The target is a DUF4145 domain-containing protein from Streptomyces.

Target sequence: MNPLRLRALVTRLPDDISVSLAAQALLGQAVQAEVMMDTLIASRLGRSTYEVLLLQSKAICQLSINAKLGLLQEILEAERWDDDFPFVLPVLRALFTLRNKLAHSLPYEFDGADQGELTANLWSSRRGAVKIEQVSLATMVGLVHSAQHVTQVDMQFLHVRALPEEYWTAE

Starting binder sequence: MSEDIEELFELFREAQKMFKDFMDSDGVSVSEFLRLSKLTNKFNKKFKKLLRDASNGELRDLIKFMRDNA

Folding the sequences together gives this model.
């Protein structure tokens, strides 16, 4: 599965969107997505309000993002929730892949003369060599909005489903 | 079922349809992009308001409905 294949494509962007703003939006969305992942995992594994809070605050928050993605995958498959929400994992994996590239890179703006597509050059140092990787601005913006939808709609819905019975049998 | 919960689910279905079309397409205009973002935000605002303002009975109904529907 190609992570770039799963992003929605934006054929034309507002002229005032910049690489820096798109990168900041993507990093912010990654933070929000991780909070929702922690919440969803804790809610599914905890059997009470106290257990959910304890798991989230003391255990799950300490896991790597790959460990969190693995747990989320197991939960979605075991509950068959990936049937109804097929884009959650692909979008999250694409988001954190690009977030990791941005965290190790020095992006700069490129005003393309073609005007239909702006690119970010991601400058990184690996093994003592400077490496440049290009990511389209449209790809970054499309992924930000895909992750926003997954976080605010899909995972919010799943969070409610994951809550322990205490939450919906209590007074 | 309260009218607010029904409205939330109408927004959910519309948002899910538009999101699927967005993810399946090879290209999306700026206006379509902004429409999806607006719809996503509208759902989230109504959902948060409902969770904040709901009585215990309404919250139980919401949770039951969300568990029974996708």
């Amino acid at each position: 599965m190609n992570p770039l294949r799963l992003r929605a494509l934006v054929t034309r962007l507002p002229d005032d969107i910049s690489v820096s703003l798109a990168a900041q939006a993507l990093l912010g969305q990654a933070v929000q997505a991780e909070v929702m992942m922690d919440t969803l995992i804790a809610s599914r594994l905890g059997r009470s309000t106290y257990e959910v809070l304890l798991l989230q605050s003391k255990a799950i928050c300490q896991l790597s993002i790959n460990a969190k993605l693995g747990l989320l995958q197991e939960i979605l498959e075991a509950e068959r929730w990936d049937d109804d929400f097929p884009f959650v994992l692909p979008v999250l994996r694409a988001l954190f892949t690009l977030r990791n590239k941005l965290a190790h890179s020095l992006p700069y703006e490129f005003d393309g003369a073609d005007q239909g597509e702006l690119t970010a050059n991601l400058w990184s140092s690996r093994r003592g060599a400077v490496k440049i990787e290009q990511v389209s601005l449209a790809t970054m913006v499309g992924l930000v909005h895909s992750a926003q939808h997954v976080t605010q709609v899909d995972m919010q819905f799943l969070h409610v489903r994951a809550l322990p019975e205490e939450y919906w049998t209590a007074e | 079922m309260s009218e607010d919960i029904e409205e939330l689910f109408e927004l959910f279905r519309e948002a899910q349809k538009m999101f699927k079309d967005f993810m399946d397409s090879d290209g999306v205009s700026v206006s379509e992009f902004l429409r999806l973002s607006k719809l996503t935000n509208k759902f989230n605002k109504k959902f948060k308001k409902l969770l904040r303002d709901a009585s215990n009975g309404e919250l139980r109904d919401l949770i039951k409905f969300m568990r029974d529907n996708a």

All structures and binding outcomes described here were computed, not measured.

## Isoleucine at position 28

The binder substitution p.Val28Ile came out behind the starting design in the prediction. From its loop, Val28 had made backbone hydrogen bonds with the target's Leu9 and Thr11, whereas isoleucine kept no stable contact. The extra bulk may have made the loop harder to seat.

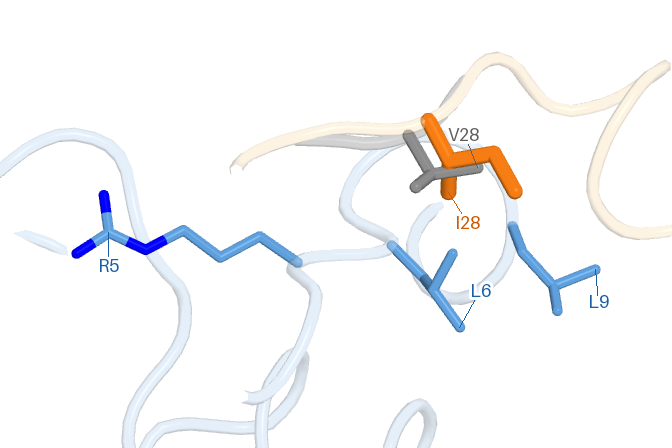
The p.Val28Ile substitution near target Arg5, Leu6 and Leu9, with the old side chain gray, the new one orange and target residues blue. Here and below, any dashes link polar atoms that lie close in one sampled model; the text follows the consensus of the predictions, so the two can differ.

## Arginine at position 30

With p.Val30Arg, the design came out about level in the prediction. Val30, in helix 2, had rested against the target's Arg12 and Leu13, and arginine lay against Arg12 and Pro14 instead. Contacts gained elsewhere may have offset the loss of binder Val28's bond to target Leu9. The starting design was kept.

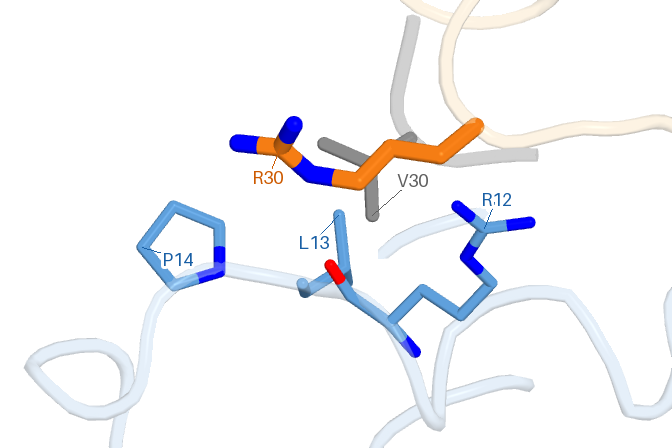
The p.Val30Arg substitution with target Arg12, Leu13 and Pro14.

## Positions 22 and 28

Together, p.Phe22Trp and p.Val28Met came out behind in the prediction. In helix 1, tryptophan settled against the target's Gly142 and Ser146, which phenylalanine had only grazed. Methionine, however, lost the loop's hydrogen bonds to the target. The loop may have cost more than the larger ring gained, but neither change was tested alone.

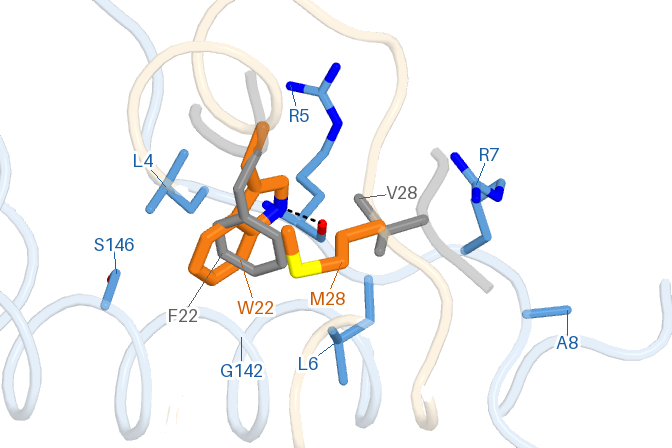
The p.Phe22Trp and p.Val28Met substitutions with target Leu4 to Ala8, Gly142 and Ser146.

## Lysine at position 12

Next, p.Phe12Lys came out ahead in the prediction and became the best design so far. Phe12, in helix 1, had contacted the target's Phe85, Val153 and Phe157, of which lysine kept only Phe157. The binder also shifted: its Val28 backbone bonded with target Arg7, Phe33 reached target Gly142 and Leu36 met target His149.

Lysine can lay its hydrocarbon stem against a ring while leaving its charge in water. That charge may have suited the nearby target Asp154, although no salt bridge appeared, or the benefit may have come from the new pose.

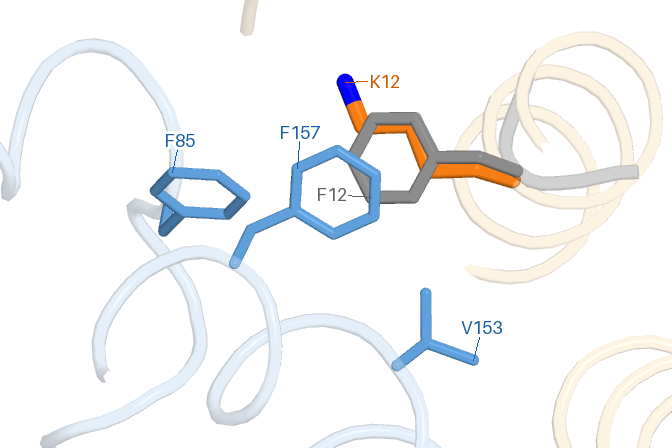
The p.Phe12Lys substitution with target Phe85, Val153 and Phe157.

## Glutamine at position 23

Adding p.Met23Gln left the design behind in the prediction. Met23, in helix 1, had nestled against the target's Leu6 and Phe87. Glutamine kept Phe87 and bonded to the backbone of target Arg5, but Leu6 was lost, as was the binder loop's bond to Arg7. A polar amide was probably a poor replacement between greasy neighbors.

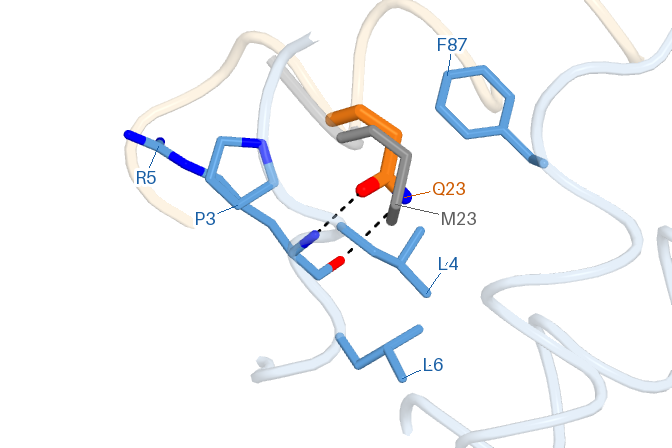
The p.Met23Gln substitution with target Arg5, Leu6 and Phe87.

## Positions 9 and 28

The pair p.Phe9Met and p.Val28Ala came out behind the best design so far in the prediction. Methionine in helix 1 still touched the target's Phe157, and alanine preserved the backbone bond to target Arg7, so the contacts offered little explanation. Losing ring-against-ring packing at position 9 was one possibility.

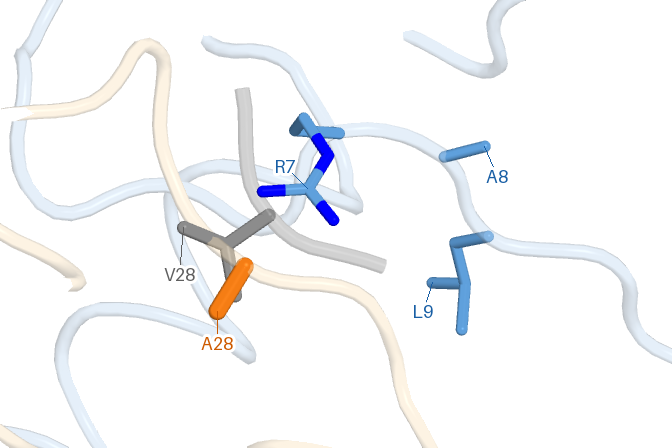
The p.Val28Ala substitution with target Arg7, Ala8 and Leu9.

## Lysine at position 28

On its own, p.Val28Lys fell behind in the prediction. The backbone bond to the target's Arg7 disappeared, lysine found no lasting partner, and the binder shifted. As with isoleucine and methionine, the side chain may have been too large for this loop position.

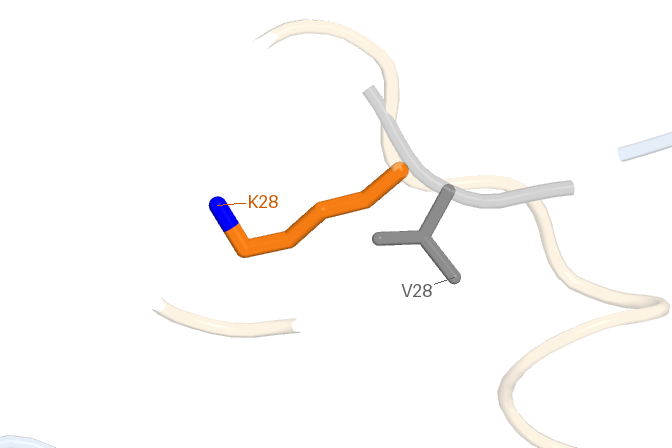
The p.Val28Lys substitution, with the old binder laid onto the new pose and no target residue close enough to draw.

## Threonine at position 43

The design carrying p.Phe43Thr came out far behind in the prediction. From helix 2, Phe43 had spanned the target's Gln152, Val153 and Phe157, while threonine reached only Val153. Binder Leu36 and Ser37 also lost their contacts with target His149 and His145, respectively. Removing the ring probably left a hydrophobic patch poorly covered and loosened the helix's fit.

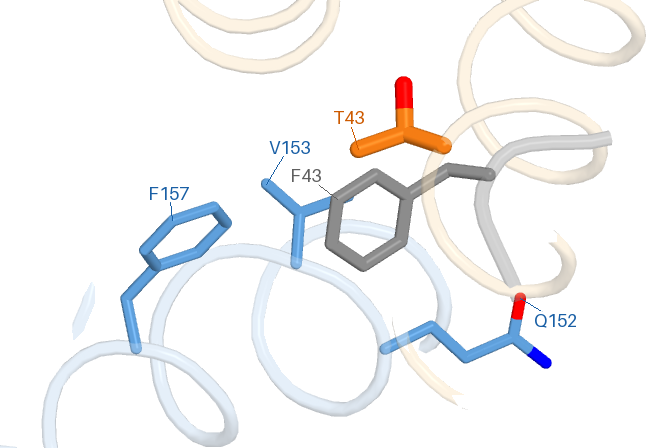
The p.Phe43Thr substitution with target Gln152, Val153 and Phe157.

## Positions 26 and 66

Combining p.Asp26Pro with p.Met66Val put the design far behind in the prediction, with no reliable placement on the target. Asp26, in the loop, had lacked a regular target partner, while Met66, in helix 3, had lain against the target's Phe157 and Val160. Proline may have distorted the loop, or valine may have been too short for that patch.

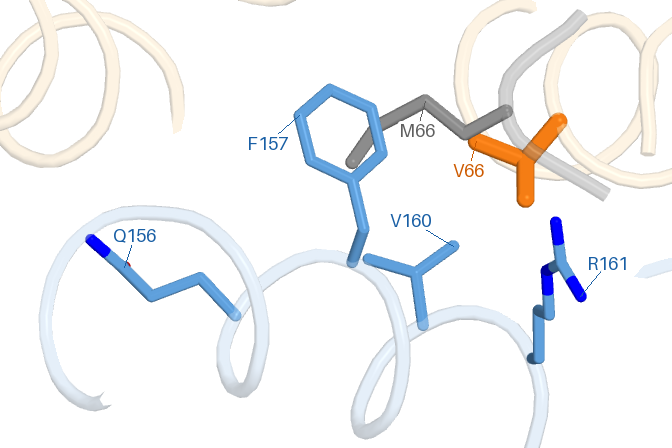
The p.Met66Val substitution with target Gln156, Phe157, Val160 and Arg161.

## Positions 67 and 70

With p.Arg67Glu and p.Ala70Arg, the design came out far behind in the prediction, and its binding pose was uncertain. Arg67, in helix 3, had touched the target's Val160, and the terminal Ala70 had touched target Asp84. An arginine beside Asp84 looked attractive on charge alone, but crowding there or the charge reversal at position 67 could have unsettled this end.

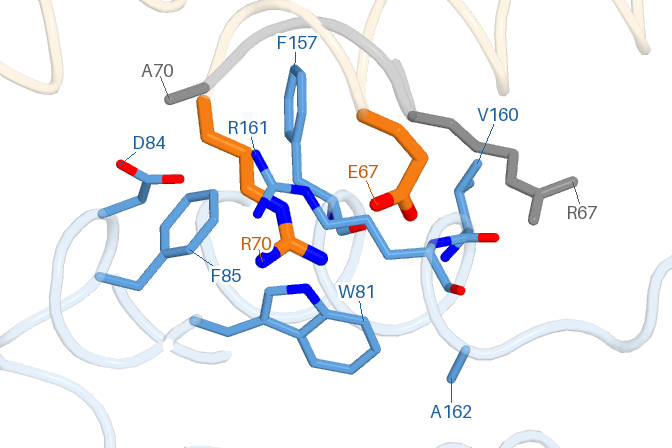
The p.Arg67Glu and p.Ala70Arg substitutions laid onto the earlier pose, with target Asp84, Phe157, Val160 and Arg161.

## Positions 33 and 43

In the prediction, p.Phe33Trp with p.Phe43Asp came out far behind, and no trustworthy complex emerged. Phe33, in helix 2, had fitted against the target's Leu6, Gly142 and His145, where tryptophan may have been too bulky. Aspartate put a charge where Phe43 had covered target Val153 and Phe157. The threonine result made position 43 a likely contributor, without clearing tryptophan.

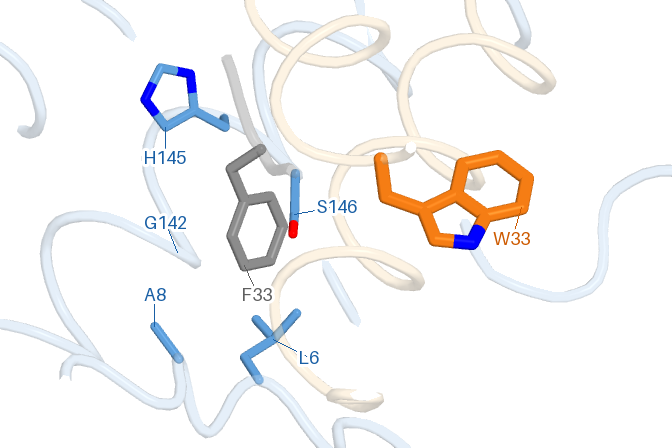
The p.Phe33Trp substitution laid onto the earlier pose, with target Leu6, Gly142 and His145.

## Positions 33 and 40

The substitutions p.Phe33Tyr and p.Thr40Ser came out far ahead in the prediction and joined Lys12 in the best design so far. Tyrosine kept the ring's contacts with the target's Leu6, Gly142 and His145. Thr40, also in helix 2, had leaned on target Gln148 and Gln152, whereas serine touched and hydrogen-bonded to His149.

Further along the helix, binder Asn41 exchanged its bond to target Gln148 for one to Gln152, while Phe43 touched target Gln156 and Asn44 bonded to it. The smaller serine may have let the helix seat better, though the two substitutions' contributions could not be separated.

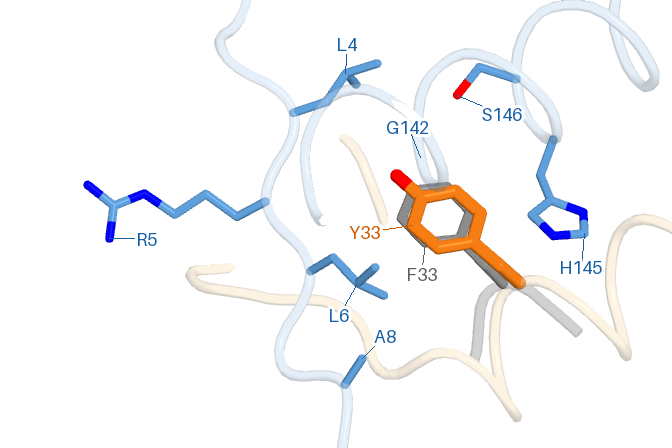
The p.Phe33Tyr substitution with target Leu6, Gly142 and His145.

## Alanine at position 28

This time alone, p.Val28Ala came out roughly even in the prediction, and valine was retained. Alanine lost the backbone bond to the target's Arg7, so that bond seemed dispensable in this design. The result also cast suspicion on p.Phe9Met in the earlier pairing, although the binder had changed since then.

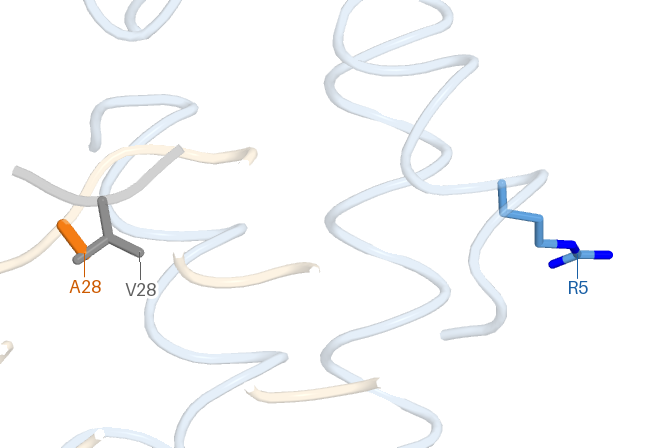
The p.Val28Ala substitution with target Arg5.

## Asparagine at position 33

With p.Tyr33Asn, the design dropped far behind in the prediction. Asparagine still touched the target's Leu6 and His145 and even hydrogen-bonded to the histidine, but it no longer reached Gly142. Binder Phe19, Lys20 and Ser37 lost contacts too. A new hydrogen bond apparently could not replace a ring filling the space over the target's glycine.

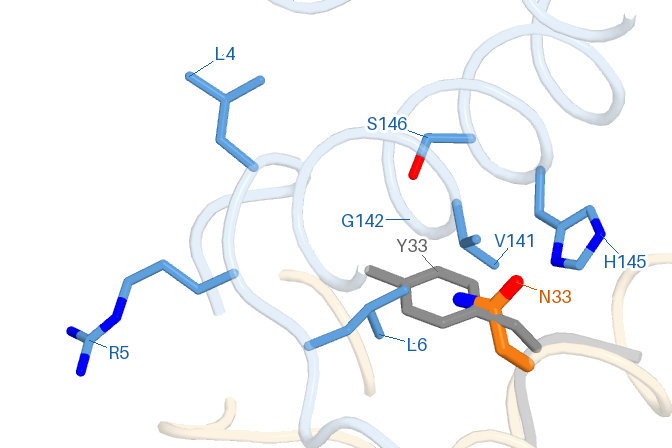
The p.Tyr33Asn substitution with target Leu6, Gly142 and His145.

## Glutamate at position 12

The charge reversal p.Lys12Glu came out far behind in the prediction, leaving no dependable pose. In the best design so far, Lys12 had lain along the target's Val153 and Phe157. Glutamate offered less hydrocarbon than lysine or phenylalanine and may have been repelled by target Asp154.

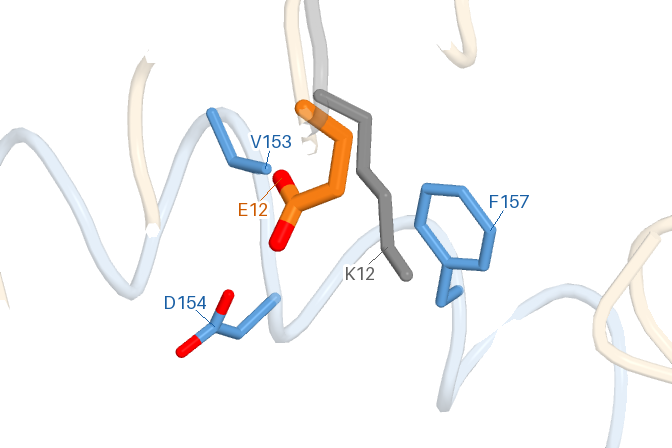
The p.Lys12Glu substitution laid onto the earlier pose, with target Val153, Asp154 and Phe157.

## What the predictions favor

The best design overall carried p.Phe12Lys, p.Phe33Tyr and p.Thr40Ser. It came out far ahead of the start in the prediction, with a confidently modelled interface.

Final binder sequence: MSEDIEELFELKREAQKMFKDFMDSDGVSVSEYLRLSKLSNKFNKKFKKLLRDASNGELRDLIKFMRDNA

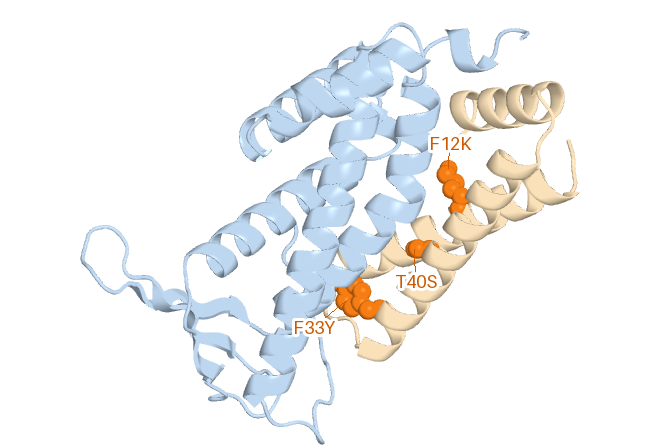
The final complex, with the target pale blue, the binder pale orange and side chains that differ from the start as orange spheres.

The predictions favor hydrophobic coverage of the target's Val153, Phe157 and Val160, supplied by binder Phe9, Phe43, Phe47, Ile63 and Met66, with the clearest evidence for the ring at 43. They also favor an aromatic residue at 33 against target Leu6, Gly142 and His145, and a nonpolar one at 23 beside target Phe87. Lysine is preferred at 12, and tyrosine at 33 works best paired with serine at 40. In the modelled complex, binder Ser37, Ser40, Asn41 and Asn44 provide short polar side chains that hydrogen-bond along the target helix from His145 to Gln156.

The predictions disfavor glutamate at 12, glutamine at 23, side chains larger than valine at 28, and small polar replacements for the rings at 33 and 43. The paired changes at 26 and 66 and at 67 and 70 are also best avoided, though the responsible substitution in each remains unknown.